# A helical minibinder against an EfeO-type cupredoxin-like domain

A surface of strands and loops poses a mixed chemical problem: its exposed hydrocarbon side chains lie among carboxylates and backbone groups, and a binder must cover the former without stripping the latter of hydrogen-bond partners. Here that surface belongs to an EfeO-type cupredoxin-like domain-containing protein from Euryarchaeota, and the partner is a 69-residue minibinder. All structures are computed, so every effect on binding is a prediction rather than a measurement.

Target sequence: MTPDTAAAQAARSVTINIVAVDMAFDTDTITVPAGAEVTINLDNQDDSVPHNVSFYTDSSAARAIFIGDLITGPDKVTQTFTAPAEPGTYFFQCDVHPFMSGAFIVE

Starting binder: SLEEVIKELEEVLKTYDLEEDHVRVARQAIEILKKYKKEGKHSKSFIEGLVSDMKQRIEKLKEIWELNQ

Modelled complex:
């Protein structure tokens, strides 16, 4: 066994619950620790409307951090990704409704 | 129209060498739109809104590919 196992255990885990309803997310801000293992629980309550939640380095959506599955409501999905190691303000959106967006704060 | 958006999405997937995650979500969208077209159960205003939103997504996919070249 190696010391690398102890370093891996320093990573934080956070769970984010986000609701999509009435063509809006229930928050405009998601905050996680740098390098955290993020679990996103998307609850799409919009009957017959597709939504996802994807995370990008900025609002241009040119560089993805994590692209979430598209689901048609009512439905739920749980997905996991690793947050950026560098603290900063990043971006999240619904890819099919770009006005549904917000700040992804890594601290 | 739904048929026009489906065609445009399929053409984007053929024309642009998008990263796998973008391809996955675009294919998910195509399947949803094909289902809506087949069922024909949605109001005109719902379909028009969805078409408008998806056209914006198509332009974003082209932009993403151009920036990543």
């Amino acid at each position: 066994m190696t010391p690398d196992t102890a370093a891996a255990q320093a990573a934080r885990s956070v769970t984010i619950n986000i609701v999509a309803v009435d063509m809006a997310f229930d928050t405009d801000t998601i905050t996680v620790p740098a390098g955290a293992e993020v679990t996103i629980n998307l609850d799409n309550q919009d009957d017959s409307v597709p939504h996802n939640v994807s995370f990008y380095t900025d609002s241009s959506a040119a560089r993805a951090i994590f692209i979430g599955d598209l689901i048609t409501g009512p439905d739920k999905v749980t997905q996991t990704f690793t947050a950026p190691a560098e603290p900063g303000t990043y971006f999240f959106q619904c890819d099919v409704h770009p006005f549904m967006s917000g700040a992804f704060i890594v601290e | 129209s739904l048929e026009e958006v489906i065609k445009e999405l399929e053409e984007v997937l053929k024309t642009y060498d998008l990263e796998e995650d973008h391809v996955r979500v675009a294919r998910q969208a195509i399947e949803i739109l094909k289902k809506y077209k087949k069922e024909g159960k949605h109001s005109k205003s719902f379909i028009e809104g969805l078409v408008s939103d998806m056209k914006q997504r198509i332009e974003k996919l082209k932009e993403i590919w151009e920036l990543n070249q």

The binder presents two helices. Helix 2 runs along target Ile67, Asp69 and Leu70 and reaches Ser48. Helix 3 crosses target Val49 and Pro50, the loop from Asp95 to His97, and the loop carrying Ser60 and Ala61.

## Arginine 24 to aspartate

Changing arginine 24 to aspartate produces far looser predicted binding than the starting design shows. On helix 2, binder Arg24 forms a salt bridge with target Asp69 and a hydrogen bond to the backbone of target Ile67. The mutant has no reliable placement, plausibly because aspartate cannot replace either interaction and brings like charges together. Arginine stays.

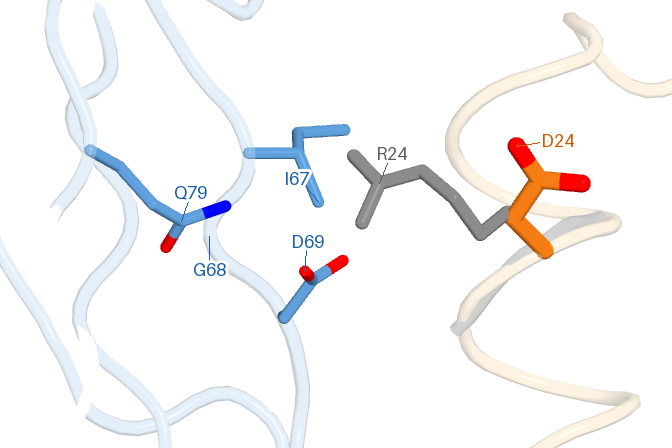
Arginine 24 to aspartate is overlaid on the earlier pose, with the old side chain gray, the new one orange, and target Ile67, Gly68, Asp69 and Gln79 blue. Here and below, any dashes link polar atoms that lie close in one sampled model; the text follows the consensus of the predictions, so the two can differ.

## Arginine 24 to glycine

The computed outcome of arginine 24 to glycine is a large loss of binding. Glycine introduces no repulsive charge, yet this mutant also lacks a dependable binding mode. Losing the arginine's bonds may be enough, although glycine can also weaken a helix. The starting design stands.

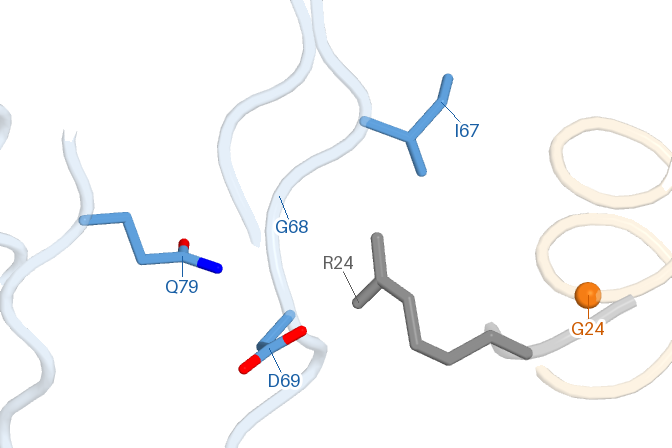
Arginine 24 to glycine is shown beside target Ile67, Gly68, Asp69 and Gln79.

## Aspartate 21 to asparagine

With aspartate 21 changed to asparagine, predicted engagement with the target fades sharply. Binder Asp21, early in helix 2, rests against target Ile67, whereas the mutant's position on the target is uncertain. That contact does not explain so large a response to a side chain of similar size. The mutation is dropped.

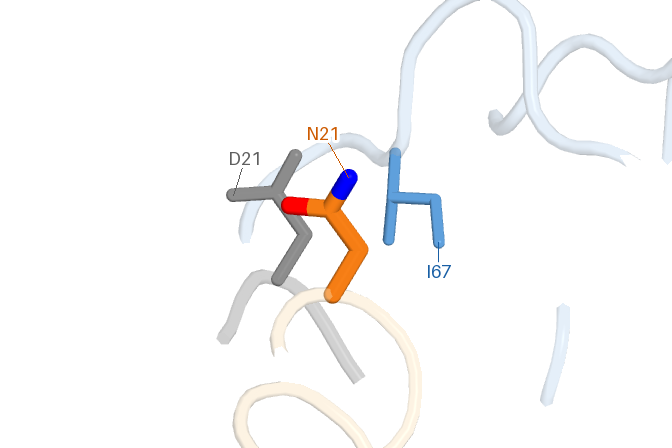
Aspartate 21 to asparagine is shown beside target Ile67.

## Valine 25 to lysine

The modelled effect of valine 25 to lysine on binding is strongly negative. Binder Val25 lies against target Ile67 from helix 2, and no convincing complex emerges with lysine. A long, charged side chain is probably hard to fit and solvate here, even with target Asp69 nearby. Valine is retained.

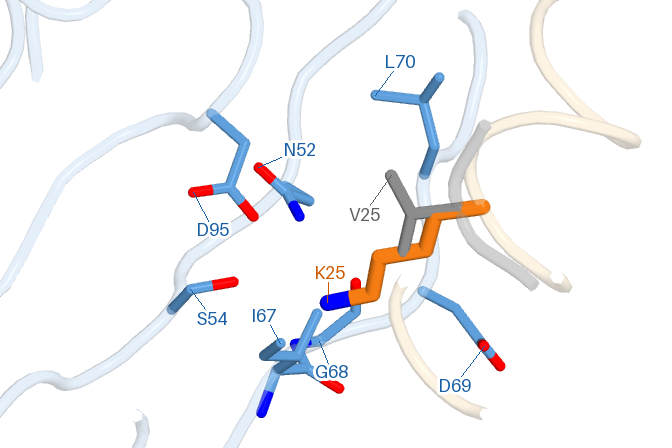
Valine 25 to lysine is overlaid on the earlier pose among target residues including Asn52, Ile67, Asp69, Leu70 and Asp95.

## Leucine 67 to tryptophan

Changing binder leucine 67 to tryptophan produces looser predicted binding than the starting design, which remains the best design so far. This leucine, near the end of helix 3, only grazes target Ala62. The mutant cannot be placed with confidence, perhaps because the bulky indole fits poorly beside that loop.

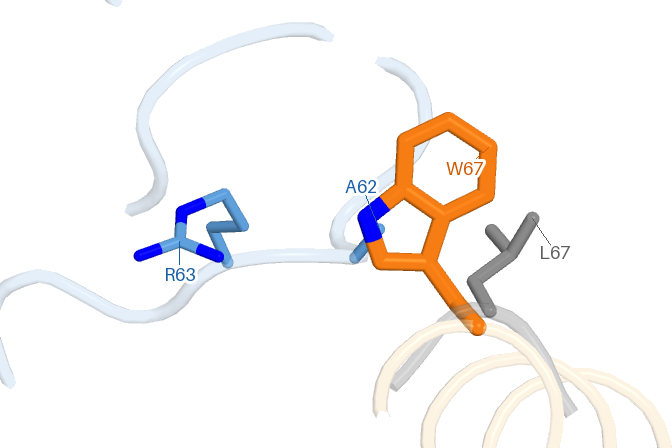
Binder leucine 67 to tryptophan is shown beside target Ala62 and Arg63.

## Glutamate 66 to arginine

The predicted outcome of glutamate 66 to arginine is a large gain in binding. Neither side chain makes a persistent target contact from this position on helix 3. New packing appears on helix 2 instead, where binder Val25, Ile32 and Tyr36 meet target Leu70, Thr72 and Ser48, respectively.

The charge reversal might improve long-range attraction to an acidic target or alter interactions within the binder, but the contacts do not establish a cause. Arg66 is carried forward in the best design so far.

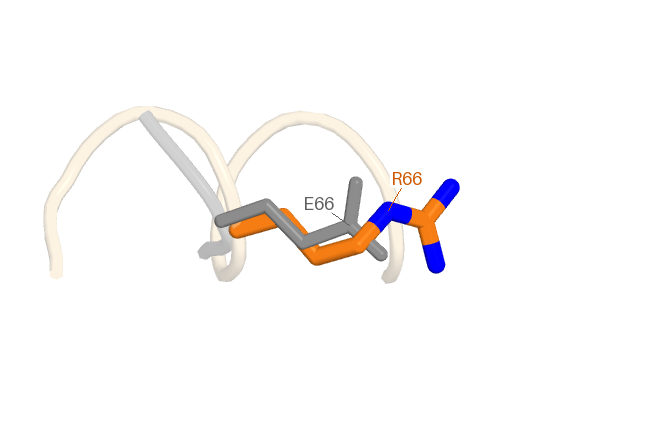
Glutamate 66 to arginine is shown with no target residue close enough to draw.

## Isoleucine 64 to leucine

With isoleucine 64 changed to leucine, engagement is expected to fade greatly relative to the Arg66 design. In that design, binder Ile64 on helix 3 lightly brushes target Ala61 and Ala62; the mutant has no well-defined binding mode. Since the two residues are isomers, branching may matter, though such light contacts hardly explain the size of the loss. Isoleucine stays.

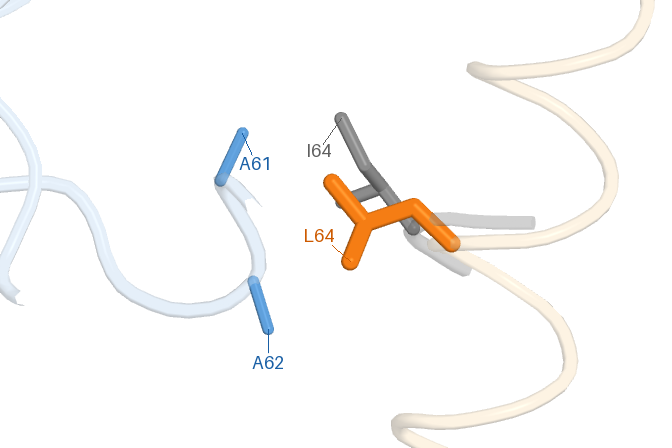
Isoleucine 64 to leucine is overlaid on the earlier pose beside target Ala61 and Ala62.

## Histidine 22 to methionine

The computed effect of histidine 22 to methionine on binding is strongly negative. Both residues lean on target Ile67 from helix 2, but with methionine the binder shifts. Its Val25 moves from target Leu70 to Asp95, and its Ile32 picks up target Pro50 and Val96.

Meanwhile, binder Arg24 loses its hydrogen bond to the target Ile67 backbone, and binder Gln28 loses its bond to target Asp69. The new packing apparently cannot pay for the disrupted polar interactions, and histidine is kept.

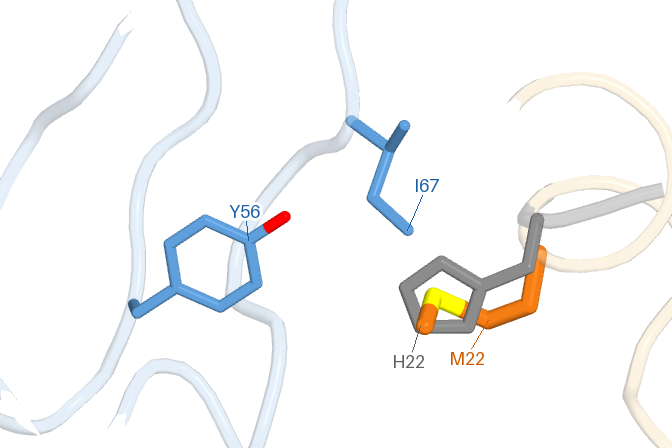
Histidine 22 to methionine is shown beside target Tyr56 and Ile67.

## Isoleucine 64 to tryptophan

Compared with the best design so far, isoleucine 64 to tryptophan produces far looser predicted binding. The glancing contact with target Ala61 and Ala62 gives way to a complex of uncertain geometry. Together with the leucine result, this suggests a preference for isoleucine's shape that hydrophobicity alone does not satisfy. The mutation is discarded.

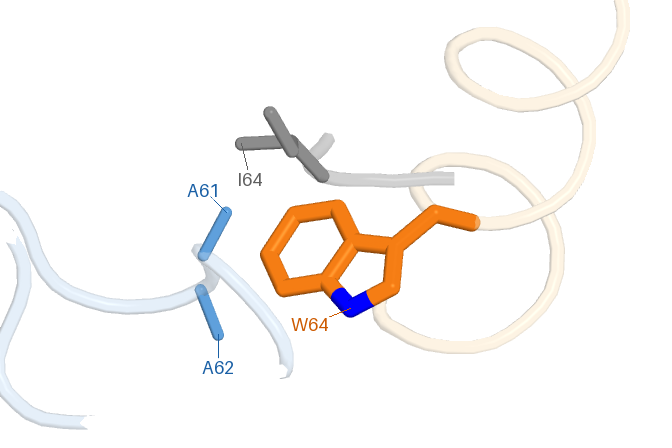
Isoleucine 64 to tryptophan is overlaid on the earlier pose beside target Ala61 and Ala62.

## Arginine 24 to lysine

The modelled outcome of arginine 24 to lysine is a large loss of binding. Lysine preserves the positive charge, yet the mutant finds no reliable seat. Arginine's longer reach and planar guanidinium group probably let it engage target Asp69 and the Ile67 backbone together, as none of the replacements tried readily could. Arg24 remains.

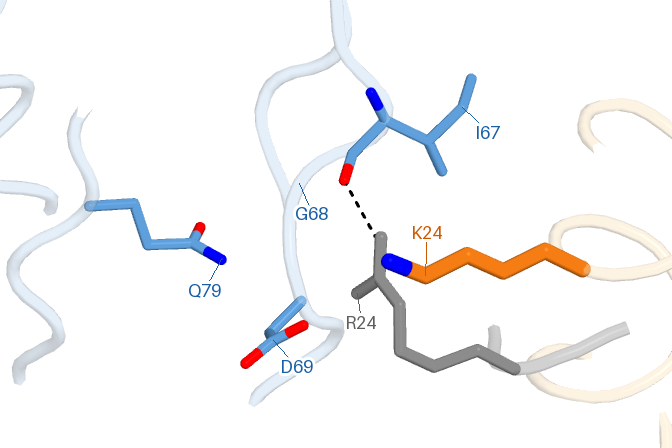
Arginine 24 to lysine is shown beside target Ile67, Gly68, Asp69 and Gln79.

## Lysine 60 to proline

With lysine 60 changed to proline, predicted engagement falls steeply. Binder Lys60 hydrogen-bonds to the backbone of target Ser60, while the mutant yields no trustworthy arrangement. Proline lacks both the side-chain amine and the backbone hydrogen that a helix uses, so it may remove the bond and distort helix 3 at once. Lysine is kept.

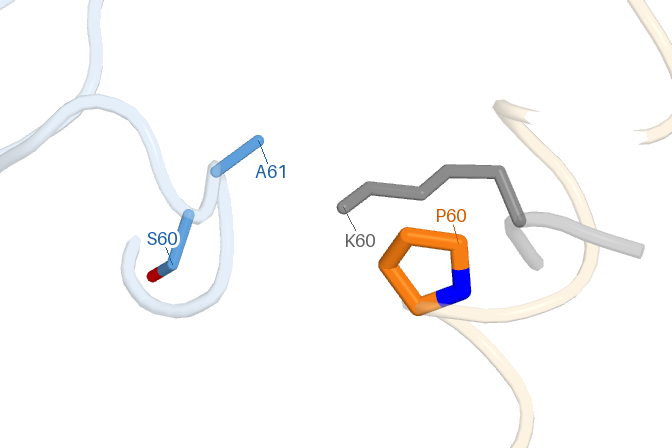
Lysine 60 to proline is shown beside target Ser60 and Ala61.

## Aspartate 21 to glycine

The predicted effect of aspartate 21 to glycine on binding is positive. Glycine only skims target Ile67, against which aspartate rests, but binder His22 gains packing with target Tyr56, and binder Ile64 settles against target Ala61.

Removing the side chain may let the binder seat itself better, an opportunity that asparagine would not offer. That comparison is tentative, because the asparagine mutant lacks Arg66. Gly21 joins Arg66 in the best design so far.

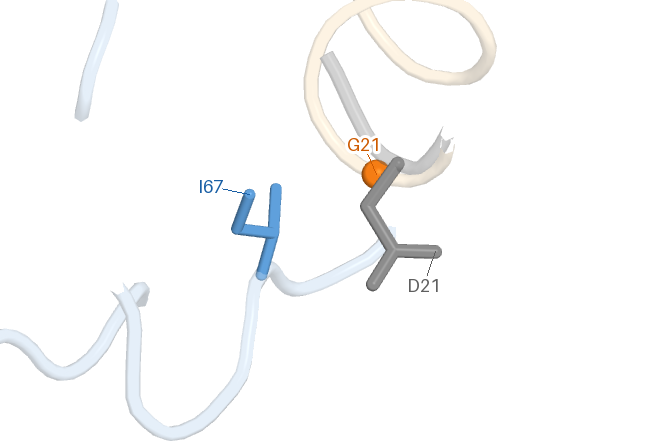
Aspartate 21 to glycine is shown beside target Ile67.

## Valine 25 to isoleucine

Against the design carrying Gly21 and Arg66, valine 25 to isoleucine produces roughly equivalent predicted binding. Valine now contacts target Leu70, and isoleucine extends that contact to Ile67 and Asp69. There seems to be room for another carbon but little reward for it, so valine stays.

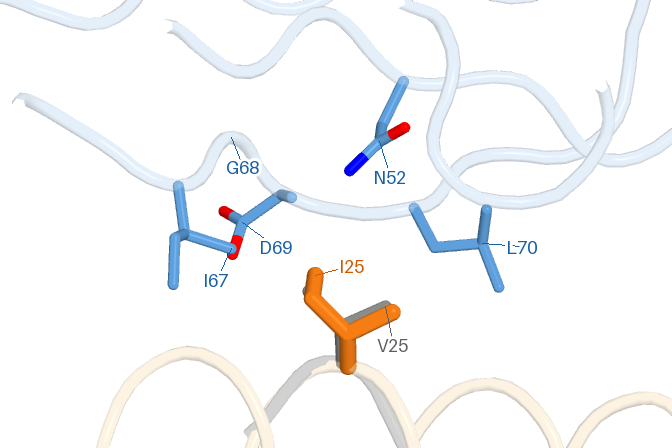
Valine 25 to isoleucine is shown among target Asn52, Ile67, Gly68, Asp69 and Leu70.

## Valine 25 to threonine

The computed outcome of valine 25 to threonine is no real change in binding. Packing against target Leu70 relaxes into light touches with Asn52, Ile67, Gly68 and Leu70. Valine, isoleucine and threonine are all uncharged and beta-branched, unlike lysine, which suggests that these features matter more than strict hydrophobicity. Threonine is not adopted.

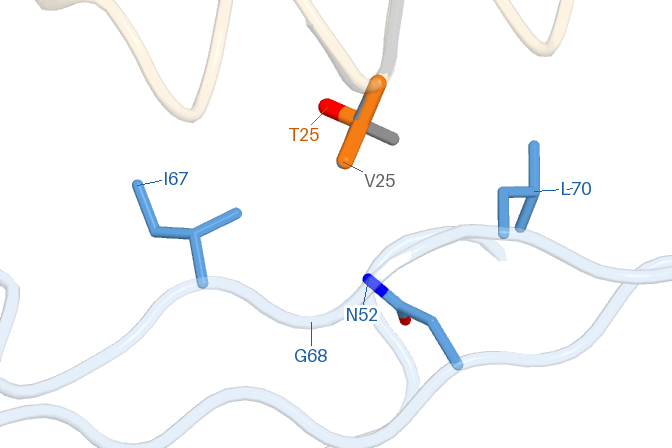
Valine 25 to threonine is shown among target Asn52, Ile67, Gly68 and Leu70.

## Histidine 22 to arginine

With histidine 22 changed to arginine, engagement is expected to remain steady. Arginine keeps the contact with target Ile67, gives up Tyr56, and hydrogen-bonds to the backbone of target Ala61 and Ala62. These exchanges may roughly cancel. Histidine and arginine share a polar, planar group that methionine lacks, though the methionine mutant also lacks Gly21. Histidine is retained.

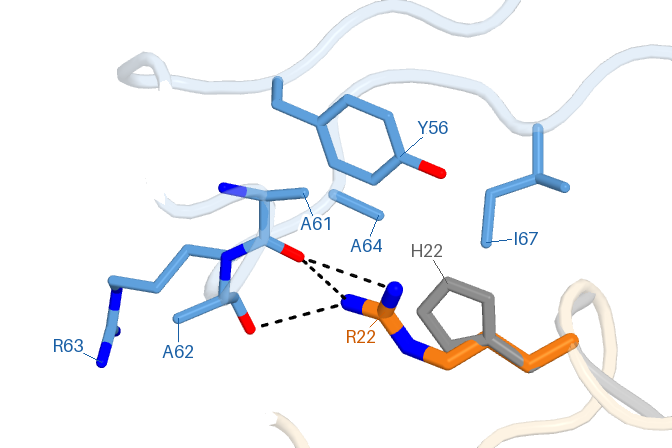
Histidine 22 to arginine is shown with target Tyr56, Ile67 and the loop from Ala61 to Ala64.

## Phenylalanine 46 to leucine

The modelled effect of phenylalanine 46 to leucine on binding is neutral. Binder Phe46 on helix 3 now lies against target Ser48, whereas leucine only brushes Ser48 and Val49. His42, in a binder loop, also loses its hydrogen bond and packing with target Ser48. These contacts appear to contribute little, and the best design so far is unchanged.

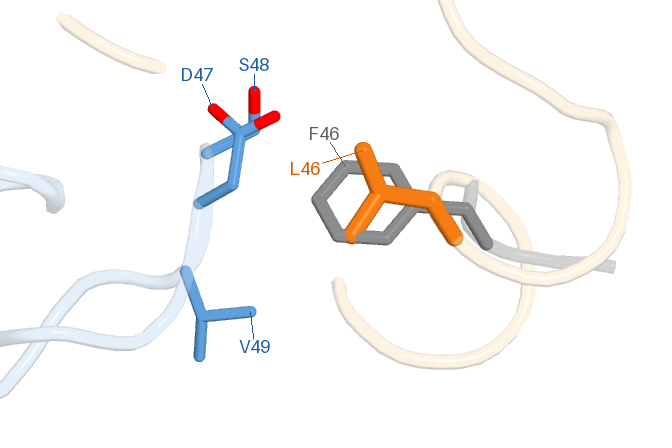
Phenylalanine 46 to leucine is shown beside target Asp47, Ser48 and Val49.

## Glutamine 28 to asparagine

Changing glutamine 28 to asparagine produces far looser predicted binding than the best design so far. From helix 2, binder Gln28 lies against target Asp69 and hydrogen-bonds both to it and to the backbone of target Leu70. The mutant cannot be positioned reliably. Asparagine offers the same amide on a chain one methylene shorter, probably too short to reach both partners. Glutamine stays.

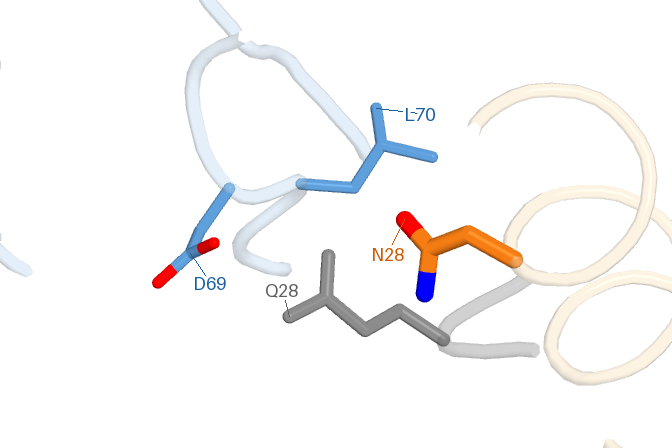
Glutamine 28 to asparagine is shown beside target Asp69 and Leu70.

## The resulting design

The best design overall combines glutamate 66 to arginine with aspartate 21 to glycine. Its predicted binding is far better than that of the starting design, and its interface is modelled with confidence.

Final binder: SLEEVIKELEEVLKTYDLEEGHVRVARQAIEILKKYKKEGKHSKSFIEGLVSDMKQRIEKLKEIWRLNQ

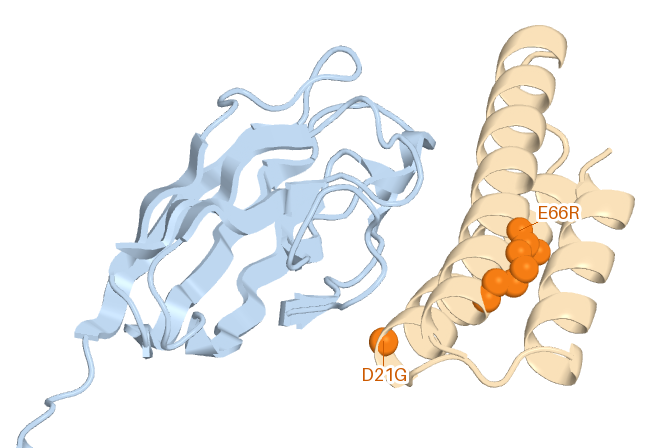
The final complex shows the target in pale blue and the binder in pale orange, with the changed residues Gly21 and Arg66 as orange spheres.

## What this target asks of a binder

The predictions favor precise polar recognition of the target segment from Ile67 to Leu70. Binder position 24 calls for arginine and position 28 for glutamine, each linking target Asp69 with neighboring backbone, and even their close chemical relatives fare badly. Position 25 accepts an uncharged, beta-branched residue, and position 22 accepts histidine or arginine.

On helix 3, the predictions favor keeping Lys60 and Ile64 beside the target's Ser60 loop, while position 46 takes phenylalanine or leucine. Binder Leu50, Asp53, Met54 and Arg57 meet target Pro50, His97, Val96 and Asp95, respectively, but their preferences are untested. Glycine at binder position 21 and arginine at 66 are favored despite little or no direct contact.

The binder changes to avoid, according to the models, are shortening the side chains at 24 or 28, asparagine at 21, methionine at 22, lysine at 25, proline at 60, leucine at 64, and tryptophan at 64 or 67.